The target is an Ig domain-containing protein from Streptomyces.

Target sequence: QQARFRGLKTNWHLSAVEPGKRWSLQELDADGKPVGAPQAVVAPTPELDAGPLPAAAKGALYEATVKTNTTATTRYAVTSGTLPAGLVLNADTGGIVGTPVRTGAAPFTVTAYQSSGQPTARRDYVIEVGGH

Starting antibody Fv, numbered sequentially along each chain: VH: QVQLVQSGAEVKKPGSSVKVSCKASGYTITNHHTHWVRQAPGQGLEWIGWILLKIDWTEYNEKFKGKATITADESTNTAYMELSSLRSEDTAVYYCARGEDSPNLAYWGQGTLVTVSS VL: DIQMTQSPSTLSASVGDRVTITCRSSQSLLDESGNNRLEWYQQKPGKAPKLLIYKASTLQSGVPARFSGSGSGTEFTLTISSLQPDDFATYYCFQSQSAPLTFGQGTKVEVK

Computed backbone of the complex, before any changes:
Amino acid sequence: QQARFRGLKTNWHLSAVEPGKRWSLQELDADGKPVGAPQAVVAPTPELDAGPLPAAAKGALYEATVKTNTTATTRYAVTSGTLPAGLVLNADTGGIVGTPVRTGAAPFTVTAYQSSGQPTARRDYVIEVGGH
Amino acid sequence: QVQLVQSGAEVKKPGSSVKVSCKASGYTITNHHTHWVRQAPGQGLEWIGWILLKIDWTEYNEKFKGKATITADESTNTAYMELSSLRSEDTAVYYCARGEDSPNLAYWGQGTLVTVSS
Amino acid sequence: DIQMTQSPSTLSASVGDRVTITCRSSQSLLDESGNNRLEWYQQKPGKAPKLLIYKASTLQSGVPARFSGSGSGTEFTLTISSLQPDDFATYYCFQSQSAPLTFGQGTKVEVK
Repeated sequence: QQARFRGLKTNWHLSAVEPGKRWSLQELDADGKPVGAPQAVVAPTPELDAGPLPAAAKGALYEATVKTNTTATTRYAVTSGTLPAGLVLNADTGGIVGTPVRTGAAPFTVTAYQSSGQPTARRDYVIEVGGH
Repeated sequence: QVQLVQSGAEVKKPGSSVKVSCKASGYTITNHHTHWVRQAPGQGLEWIGWILLKIDWTEYNEKFKGKATITADESTNTAYMELSSLRSEDTAVYYCARGEDSPNLAYWGQGTLVTVSS
Repeated sequence: DIQMTQSPSTLSASVGDRVTITCRSSQSLLDESGNNRLEWYQQKPGKAPKLLIYKASTLQSGVPARFSGSGSGTEFTLTISSLQPDDFATYYCFQSQSAPLTFGQGTKVEVK
């Protein structure tokens, strides 16, 4: 795959080493010949924030956020397990808010989706709900 | 084999509603997008919206918000689209299709003609 | 929203002709995985659309090799290398990059 940049005196050639993830960017002179060594460009893999999530307390307001490292995410969903009773996931923002009503460990999986409808990141989490 | 079978043609009066069904076989609709697509007589294809039941996710083309309601029933493996407050310009063939990551719309229902006339 | 524009709207051709249909999107269809989320569909009167090409250039199983797709980003082409009688139909491009998903307005390929 090749790309050219206009408005500069220098041309560039972008080629895929690993499509969608690793690229080689080569500066070219006006005649299309290489100038210097190519440089690596790596697109970040979409992923959700690493845990652990903060512990919660029964009866107290809880707030946490799960987000991806990309601005392309348009929806978050719990796709395995359940949040602690009393907590909800905001599908648009990744915010987890509410007041848990029972103690215990709540394992669950969050999946992030793009506007195409495609899932792009998944991560397992646990929220520990203590007394009080 | 994957198959989508839609309910039969409907003739409706203006102001009424219609609910078109799309029964899937060969797969479980819960885990796949089900799309709805409209084609008015002599016109092109228009995307109405989708449902992904697994995560309770519906999306609508803004043109059809308030007009179309997309639902699904996991127990009968059937998707539905209801059109409300029907007008003559809602006369069209309505298709359901199964969406995937890729290819997206490889499987289509046979289409349901909805005719709105006095 | 992503607008999809096909050209031409109608194309008259004879059996054996090379047919080229173009599709332009108002935004890039290249996703984070490096795939173009662009598809081509064929539709004959009274029938559901049939998928021909996905990811801009990947031929769907069972589709004749005379069909090919090319392009990336915002400009895409469907080519029929040697038109057959079965190919007189209407062709649509479709983007699945971003909801609302959108079709081009269609290109009718008809007998010259």

All structures and binding effects described here are computed predictions, not measurements.

The first mutant combines heavy-chain W57L with light-chain S98Q, and its predicted affinity is far lower than that of the start, which remains the running best. Heavy-chain Trp57 originally lies against target Arg75, Tyr113 and Gly117, while light-chain Ser98 hydrogen-bonds to target Ser115. The mutant cannot be placed reliably. Leucine may be too small to replace the broad indole, but either edit could be responsible.

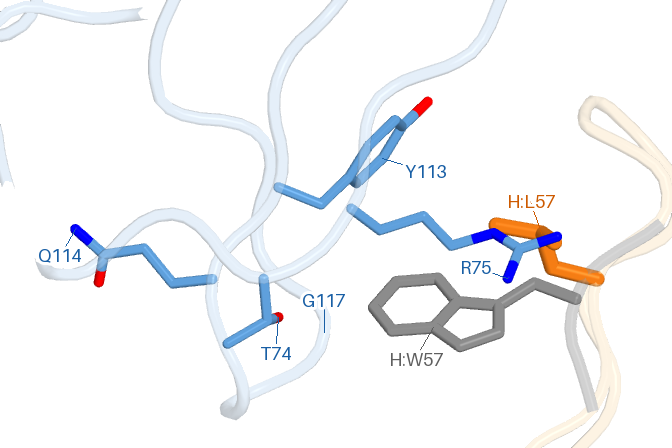
Heavy-chain W57L overlaid on the earlier pose, with the old side chain gray, the new one orange and target residues, including Arg75, Tyr113 and Gly117, blue. Only one of the repeated predictions is pictured each time, with dashes for its possible hydrogen bonds; the text follows the consensus of the predictions, so the two can differ.

Heavy-chain I55T with light-chain E32R also lowers predicted affinity sharply. Heavy-chain Ile55 had covered target Ala77 and Tyr113, and light-chain Glu32 had hydrogen-bonded to target Thr70 beside Ala72. No dependable pose emerges, so lost hydrophobic surface and the charge reversal are both possible causes.

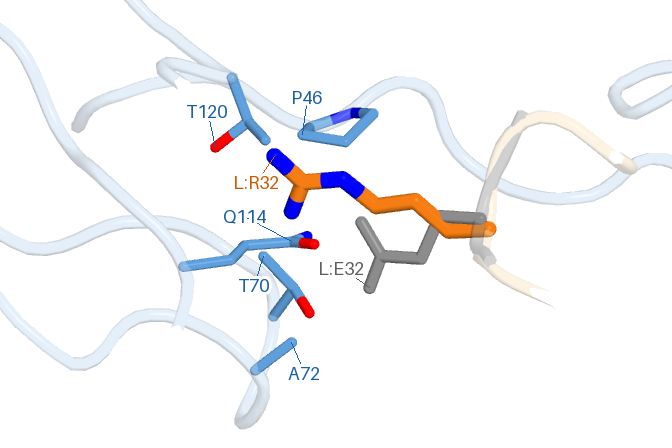
Light-chain E32R overlaid on the earlier pose, near target Pro46, Thr70 and Ala72.

With light-chain R37I alone, predicted affinity is far lower. Light-chain Arg37 rests against target Gln118 in the starting design. The shorter, uncharged isoleucine gives no trustworthy complex in this background, so contacts cannot explain the loss.

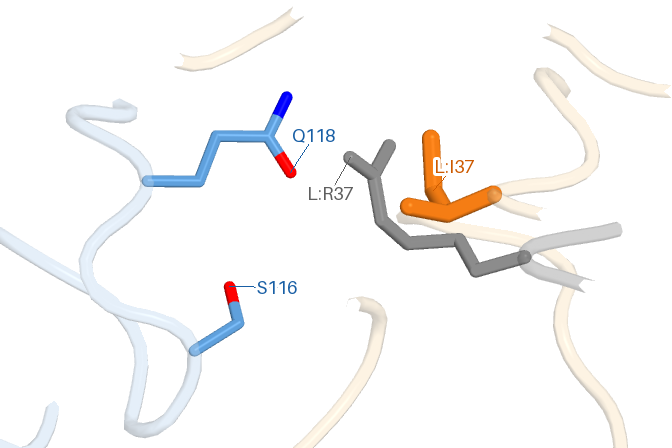
Light-chain R37I with target Ser116 and Gln118.

Heavy-chain K54L gives much lower predicted affinity. Heavy-chain Lys54 sits near target Arg122, so removing its positive charge might seem to relieve a repulsion. Yet the leucine mutant finds no convincing pose, suggesting that lysine offers something, perhaps reach or polarity, that outweighs the like charges.

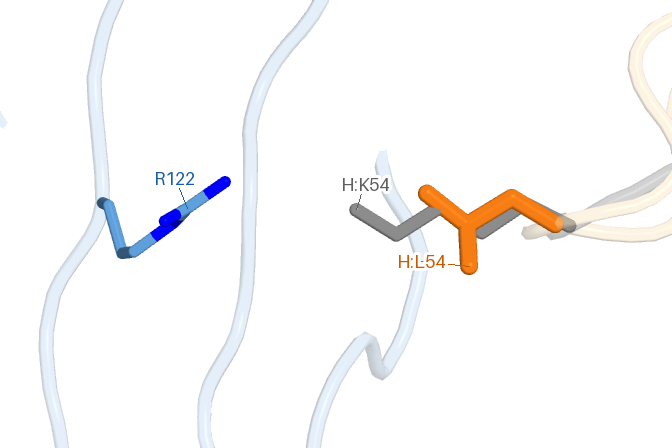
Heavy-chain K54L overlaid on the earlier pose, beside target Arg122.

Heavy-chain L52Y with light-chain Q97N raises predicted affinity and becomes the running best. Heavy-chain Leu52 only grazed target Tyr113, whereas tyrosine both packs against it and hydrogen-bonds to it. Light-chain Asn97 gives up the backbone hydrogen bond that glutamine made with target Ser116, and heavy-chain Lys54 is no longer close to target Arg122. The ring and hydroxyl plausibly help, though neither edit is tested alone.

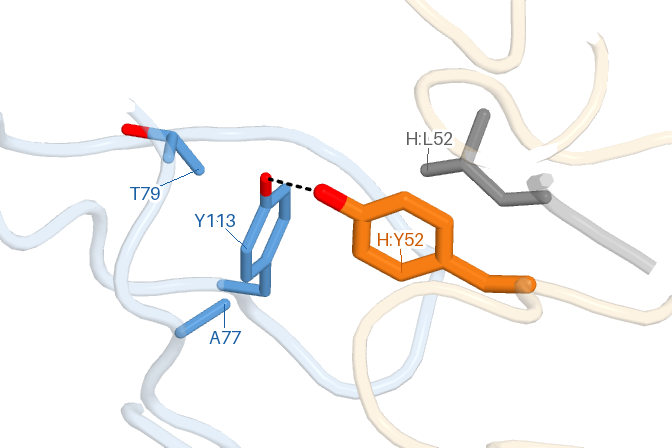
Heavy-chain L52Y with target Ala77, Thr79 and Tyr113.

For heavy-chain I55L/E59M, predicted affinity is lower. In the running best, heavy-chain Ile55 fits against target Arg75, Ala77 and Ala91. Leucine instead meets target Tyr113 and makes a backbone hydrogen bond to Arg75, while the methionine adds contact with target Ser115. These gains apparently fail to offset lost packing by heavy-chain His33 and Tyr52 and the lost bond from light-chain Glu32 to target Thr70.

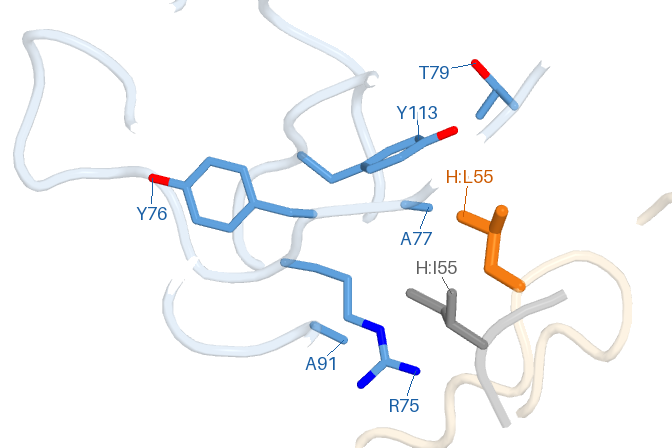
Heavy-chain I55L with target Arg75, Ala77, Ala91 and Tyr113.

Heavy-chain D101L with light-chain S33N leaves predicted affinity about the same, and the pair is not kept. The leucine lies against target Gln118 and Pro119, where aspartate only brushed Pro119. The asparagine finds no steady partner, however, and light-chain Arg37 stops packing against target Gln118, so gains and losses may cancel.

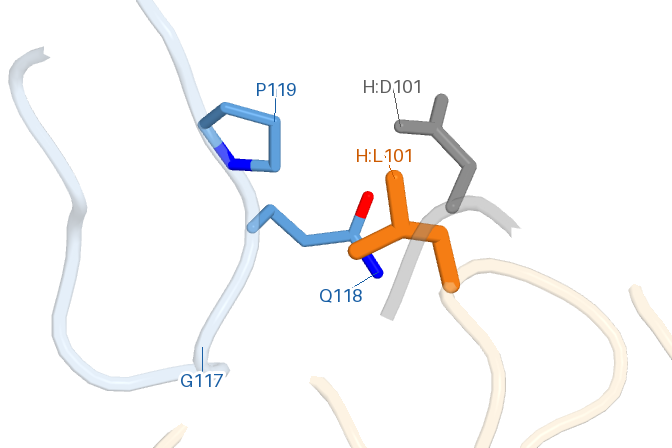
Heavy-chain D101L with target Gly117, Gln118 and Pro119.

Light-chain S98I makes little difference to predicted affinity and is set aside. Serine and isoleucine both merely skim target Ser115, suggesting a peripheral position. Elsewhere, hydrogen bonds form to the backbone of target Ser116 and Gly117, while one to Gln118 disappears.

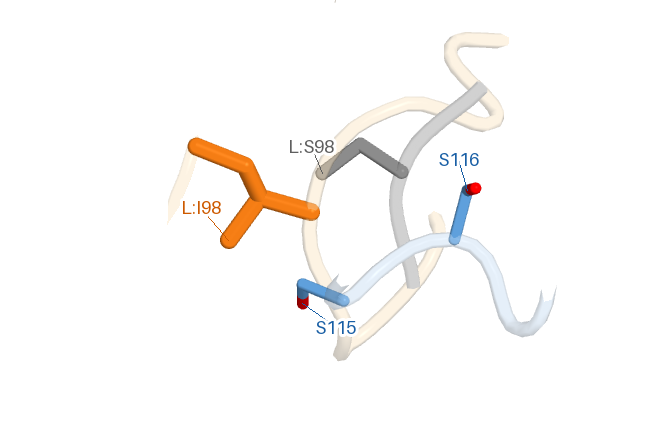
Light-chain S98I with target Ser115 and Ser116.

When heavy-chain I55L is paired with light-chain L101F, predicted affinity falls. The phenylalanine contacts target Ser116, as its predecessor did. Heavy-chain Leu55 again leaves target Ala91 for Tyr113, and heavy-chain Tyr52 again loses its packing there, hinting that the two compete for that ring. Light-chain Arg37 also loses its hydrogen bond to target Gln118.

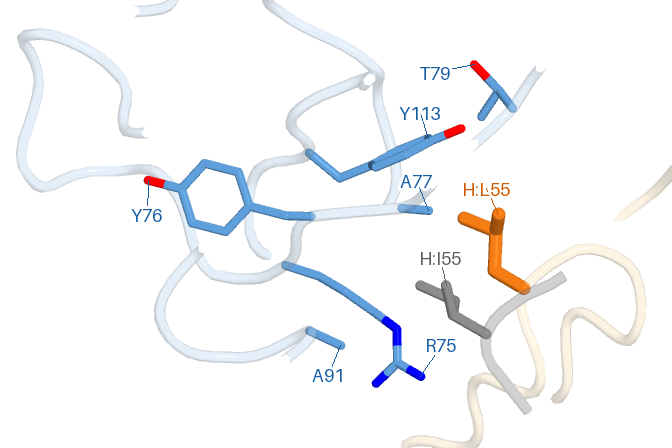
Heavy-chain I55L among target Arg75, Ala77, Ala91 and Tyr113.

Light-chain R37I is tried again, and this time predicted affinity is higher, making it the running best. Isoleucine keeps arginine's packing against target Gln118 but cannot replace its hydrogen bond, which light-chain Ser96 now supplies. Some packing against target Gly117 and Thr70 is lost. The background differs from the earlier attempt only by heavy-chain L52Y and light-chain Q97N, which may seat the loops so that a compact hydrophobic residue fits.

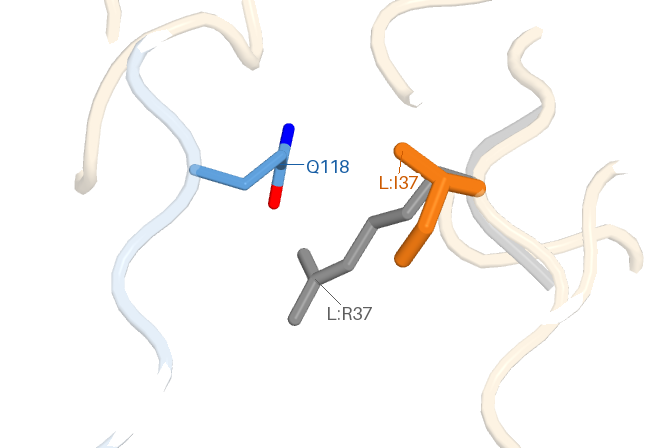
Light-chain R37I beside target Gln118, with the old binder overlaid on the new pose.

Heavy-chain Y52F/K54Y sends predicted affinity far lower. Phenylalanine lacks the hydroxyl for bonding to target Tyr113, and the other edit removes a lysine that now hydrogen-bonds to the backbone of target Val78. Either loss could matter, as could the added bulk, but there is no reliable structure to distinguish them.

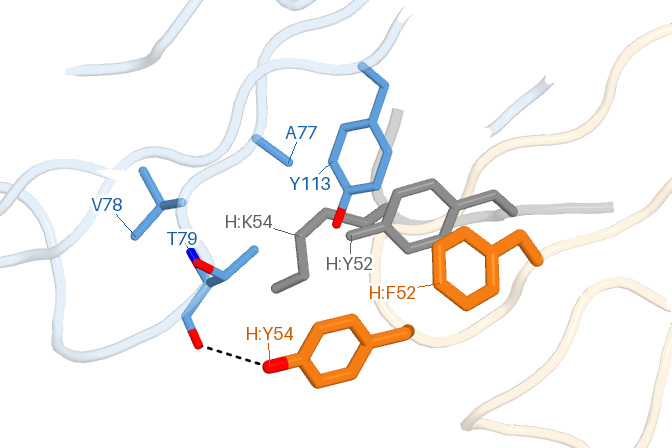
Heavy-chain Y52F/K54Y with target Ala77, Val78, Thr79 and Tyr113.

Heavy-chain I55F with light-chain S28D likewise has much lower predicted affinity. A rigid ring may not fit where isoleucine meets target Arg75, Ala77 and Ala91, while aspartate adds charge where serine lightly touched target Pro19. Without a credible pose, both explanations are tentative.

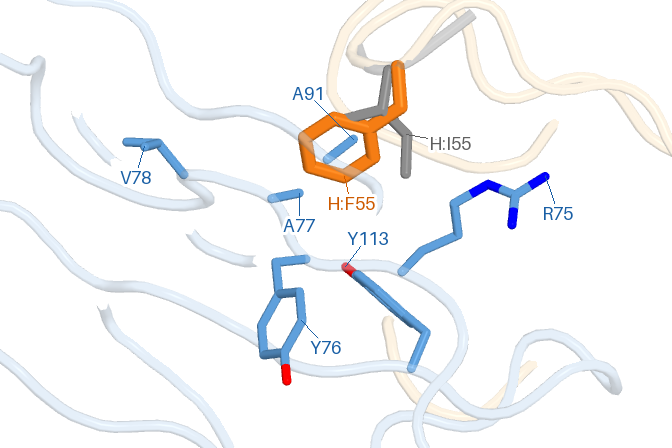
Heavy-chain I55F overlaid on the earlier pose, near target Arg75, Ala77 and Ala91.

Light-chain S33N/A99L brings higher predicted affinity, and both edits join the running best. The two small residues had made only glancing contacts. Now the asparagine rests against target Pro46 and hydrogen-bonds to the backbone of Thr120, while the leucine covers target Ser115 and Ser116. Light-chain Leu30 also gains contact with target Glu18. Longer side chains seem to close gaps here, although their separate contributions are unknown.

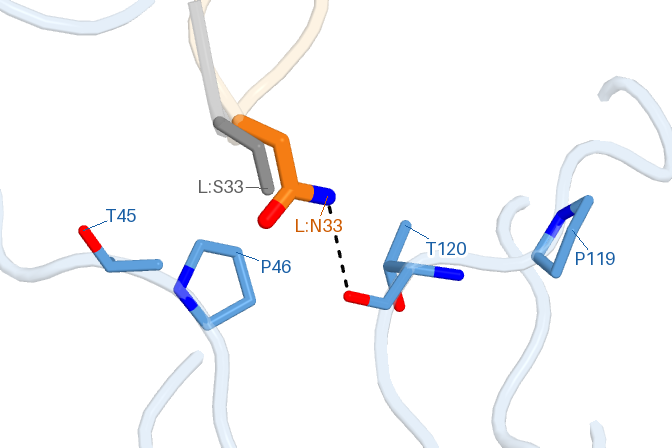
Light-chain S33N with target Thr45, Pro46 and Thr120.

With heavy-chain I55M and light-chain L30W, predicted affinity drops steeply. Methionine trades target Ala91 for Tyr76 and Tyr113, and tryptophan keeps target Pro19 but loses Glu18. Heavy-chain Lys54 loses its bond to target Val78, and heavy-chain Asp101 its salt bridge with target Arg122. New hydrogen bonding from light-chain Asn97 to target Gln114 apparently cannot compensate.

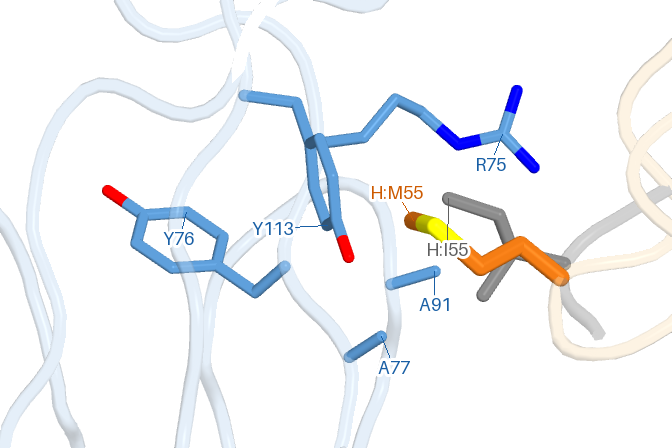
Heavy-chain I55M with target Arg75, Tyr76, Ala77, Ala91 and Tyr113.

After light-chain S96T, predicted affinity is essentially unchanged, so serine stays. It hydrogen-bonds to target Gln118, whereas threonine makes a backbone hydrogen bond to target Ser116. Together with added contacts to target Tyr113 and Lys21 elsewhere, this looks like an even exchange.

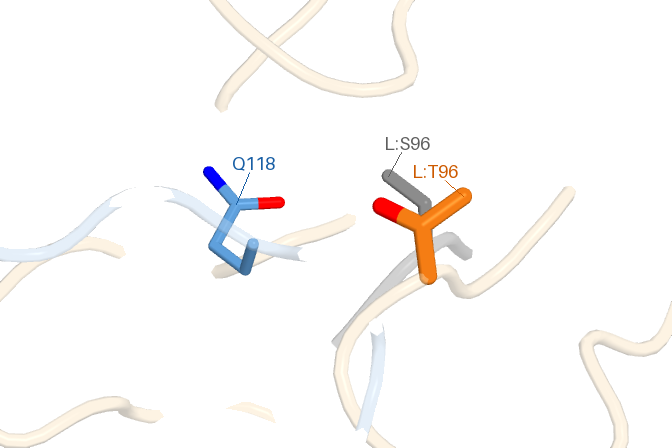
Light-chain S96T beside target Gln118.

Heavy-chain W57Q with light-chain E32Q yields far lower predicted affinity. Tryptophan had spanned target Arg75, Tyr113, Ser115 and Gly117, but its replacement scarcely reaches Arg75. Light-chain Gln32 stays against target Pro46 without glutamate's hydrogen bond to Thr70. The binder shifts, losing packing against target Ala77 and Glu18, which suggests that one or both original residues anchor it.

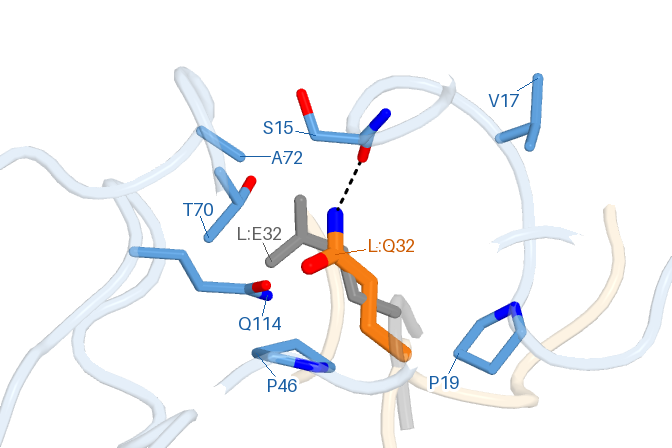
Light-chain E32Q with target Pro46, Thr70 and Ala72.

The best design overall carries heavy-chain L52Y and light-chain S33N/R37I/Q97N/A99L. Its predicted affinity is far higher than that of the start, and its interface is modelled with moderate confidence.

Final sequence: VH: QVQLVQSGAEVKKPGSSVKVSCKASGYTITNHHTHWVRQAPGQGLEWIGWIYLKIDWTEYNEKFKGKATITADESTNTAYMELSSLRSEDTAVYYCARGEDSPNLAYWGQGTLVTVSS VL: DIQMTQSPSTLSASVGDRVTITCRSSQSLLDENGNNILEWYQQKPGKAPKLLIYKASTLQSGVPARFSGSGSGTEFTLTISSLQPDDFATYYCFQSNSLPLTFGQGTKVEVK

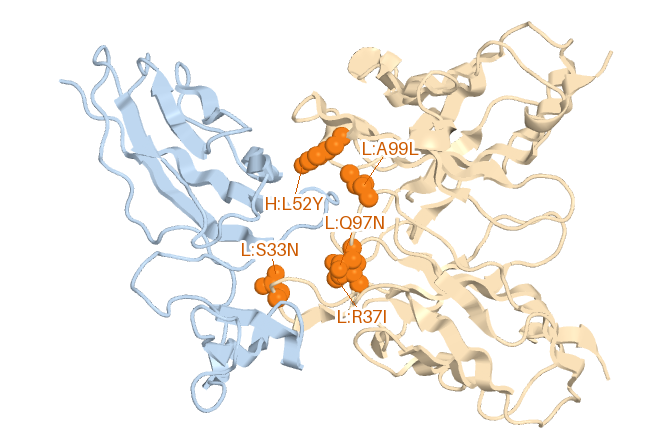
The final complex, with the target pale blue, the binder pale orange and the changed side chains as orange spheres.

On the heavy chain, the predictions favor a hydrogen-bonding aromatic, Tyr52, against target Tyr113, with the broad ring of Trp57 alongside and the branched Ile55 over target Arg75, Ala77 and Ala91. Heavy-chain Lys54 adds a hydrogen bond to the target backbone, and Asp101 pairs with target Arg122, although an earlier background tolerates leucine in place of this aspartate.

On the light chain, they favor hydrophobic Ile37 and Leu99 along the target loop from Ser115 to Gln118, a small hydroxyl-bearing residue at position 96, and Leu30 against target Glu18 and Pro19. Polar light-chain Glu32 and Asn33 supply hydrogen bonds to target Thr70 and Thr120.

The predictions disfavor replacing heavy-chain Lys54 or Ile55, shrinking heavy-chain Trp57, or removing the negative charge of light-chain Glu32, though most of that evidence comes from paired edits. They also argue against judging an edit in just one background, since light-chain R37I lowers predicted affinity in one and raises it in another.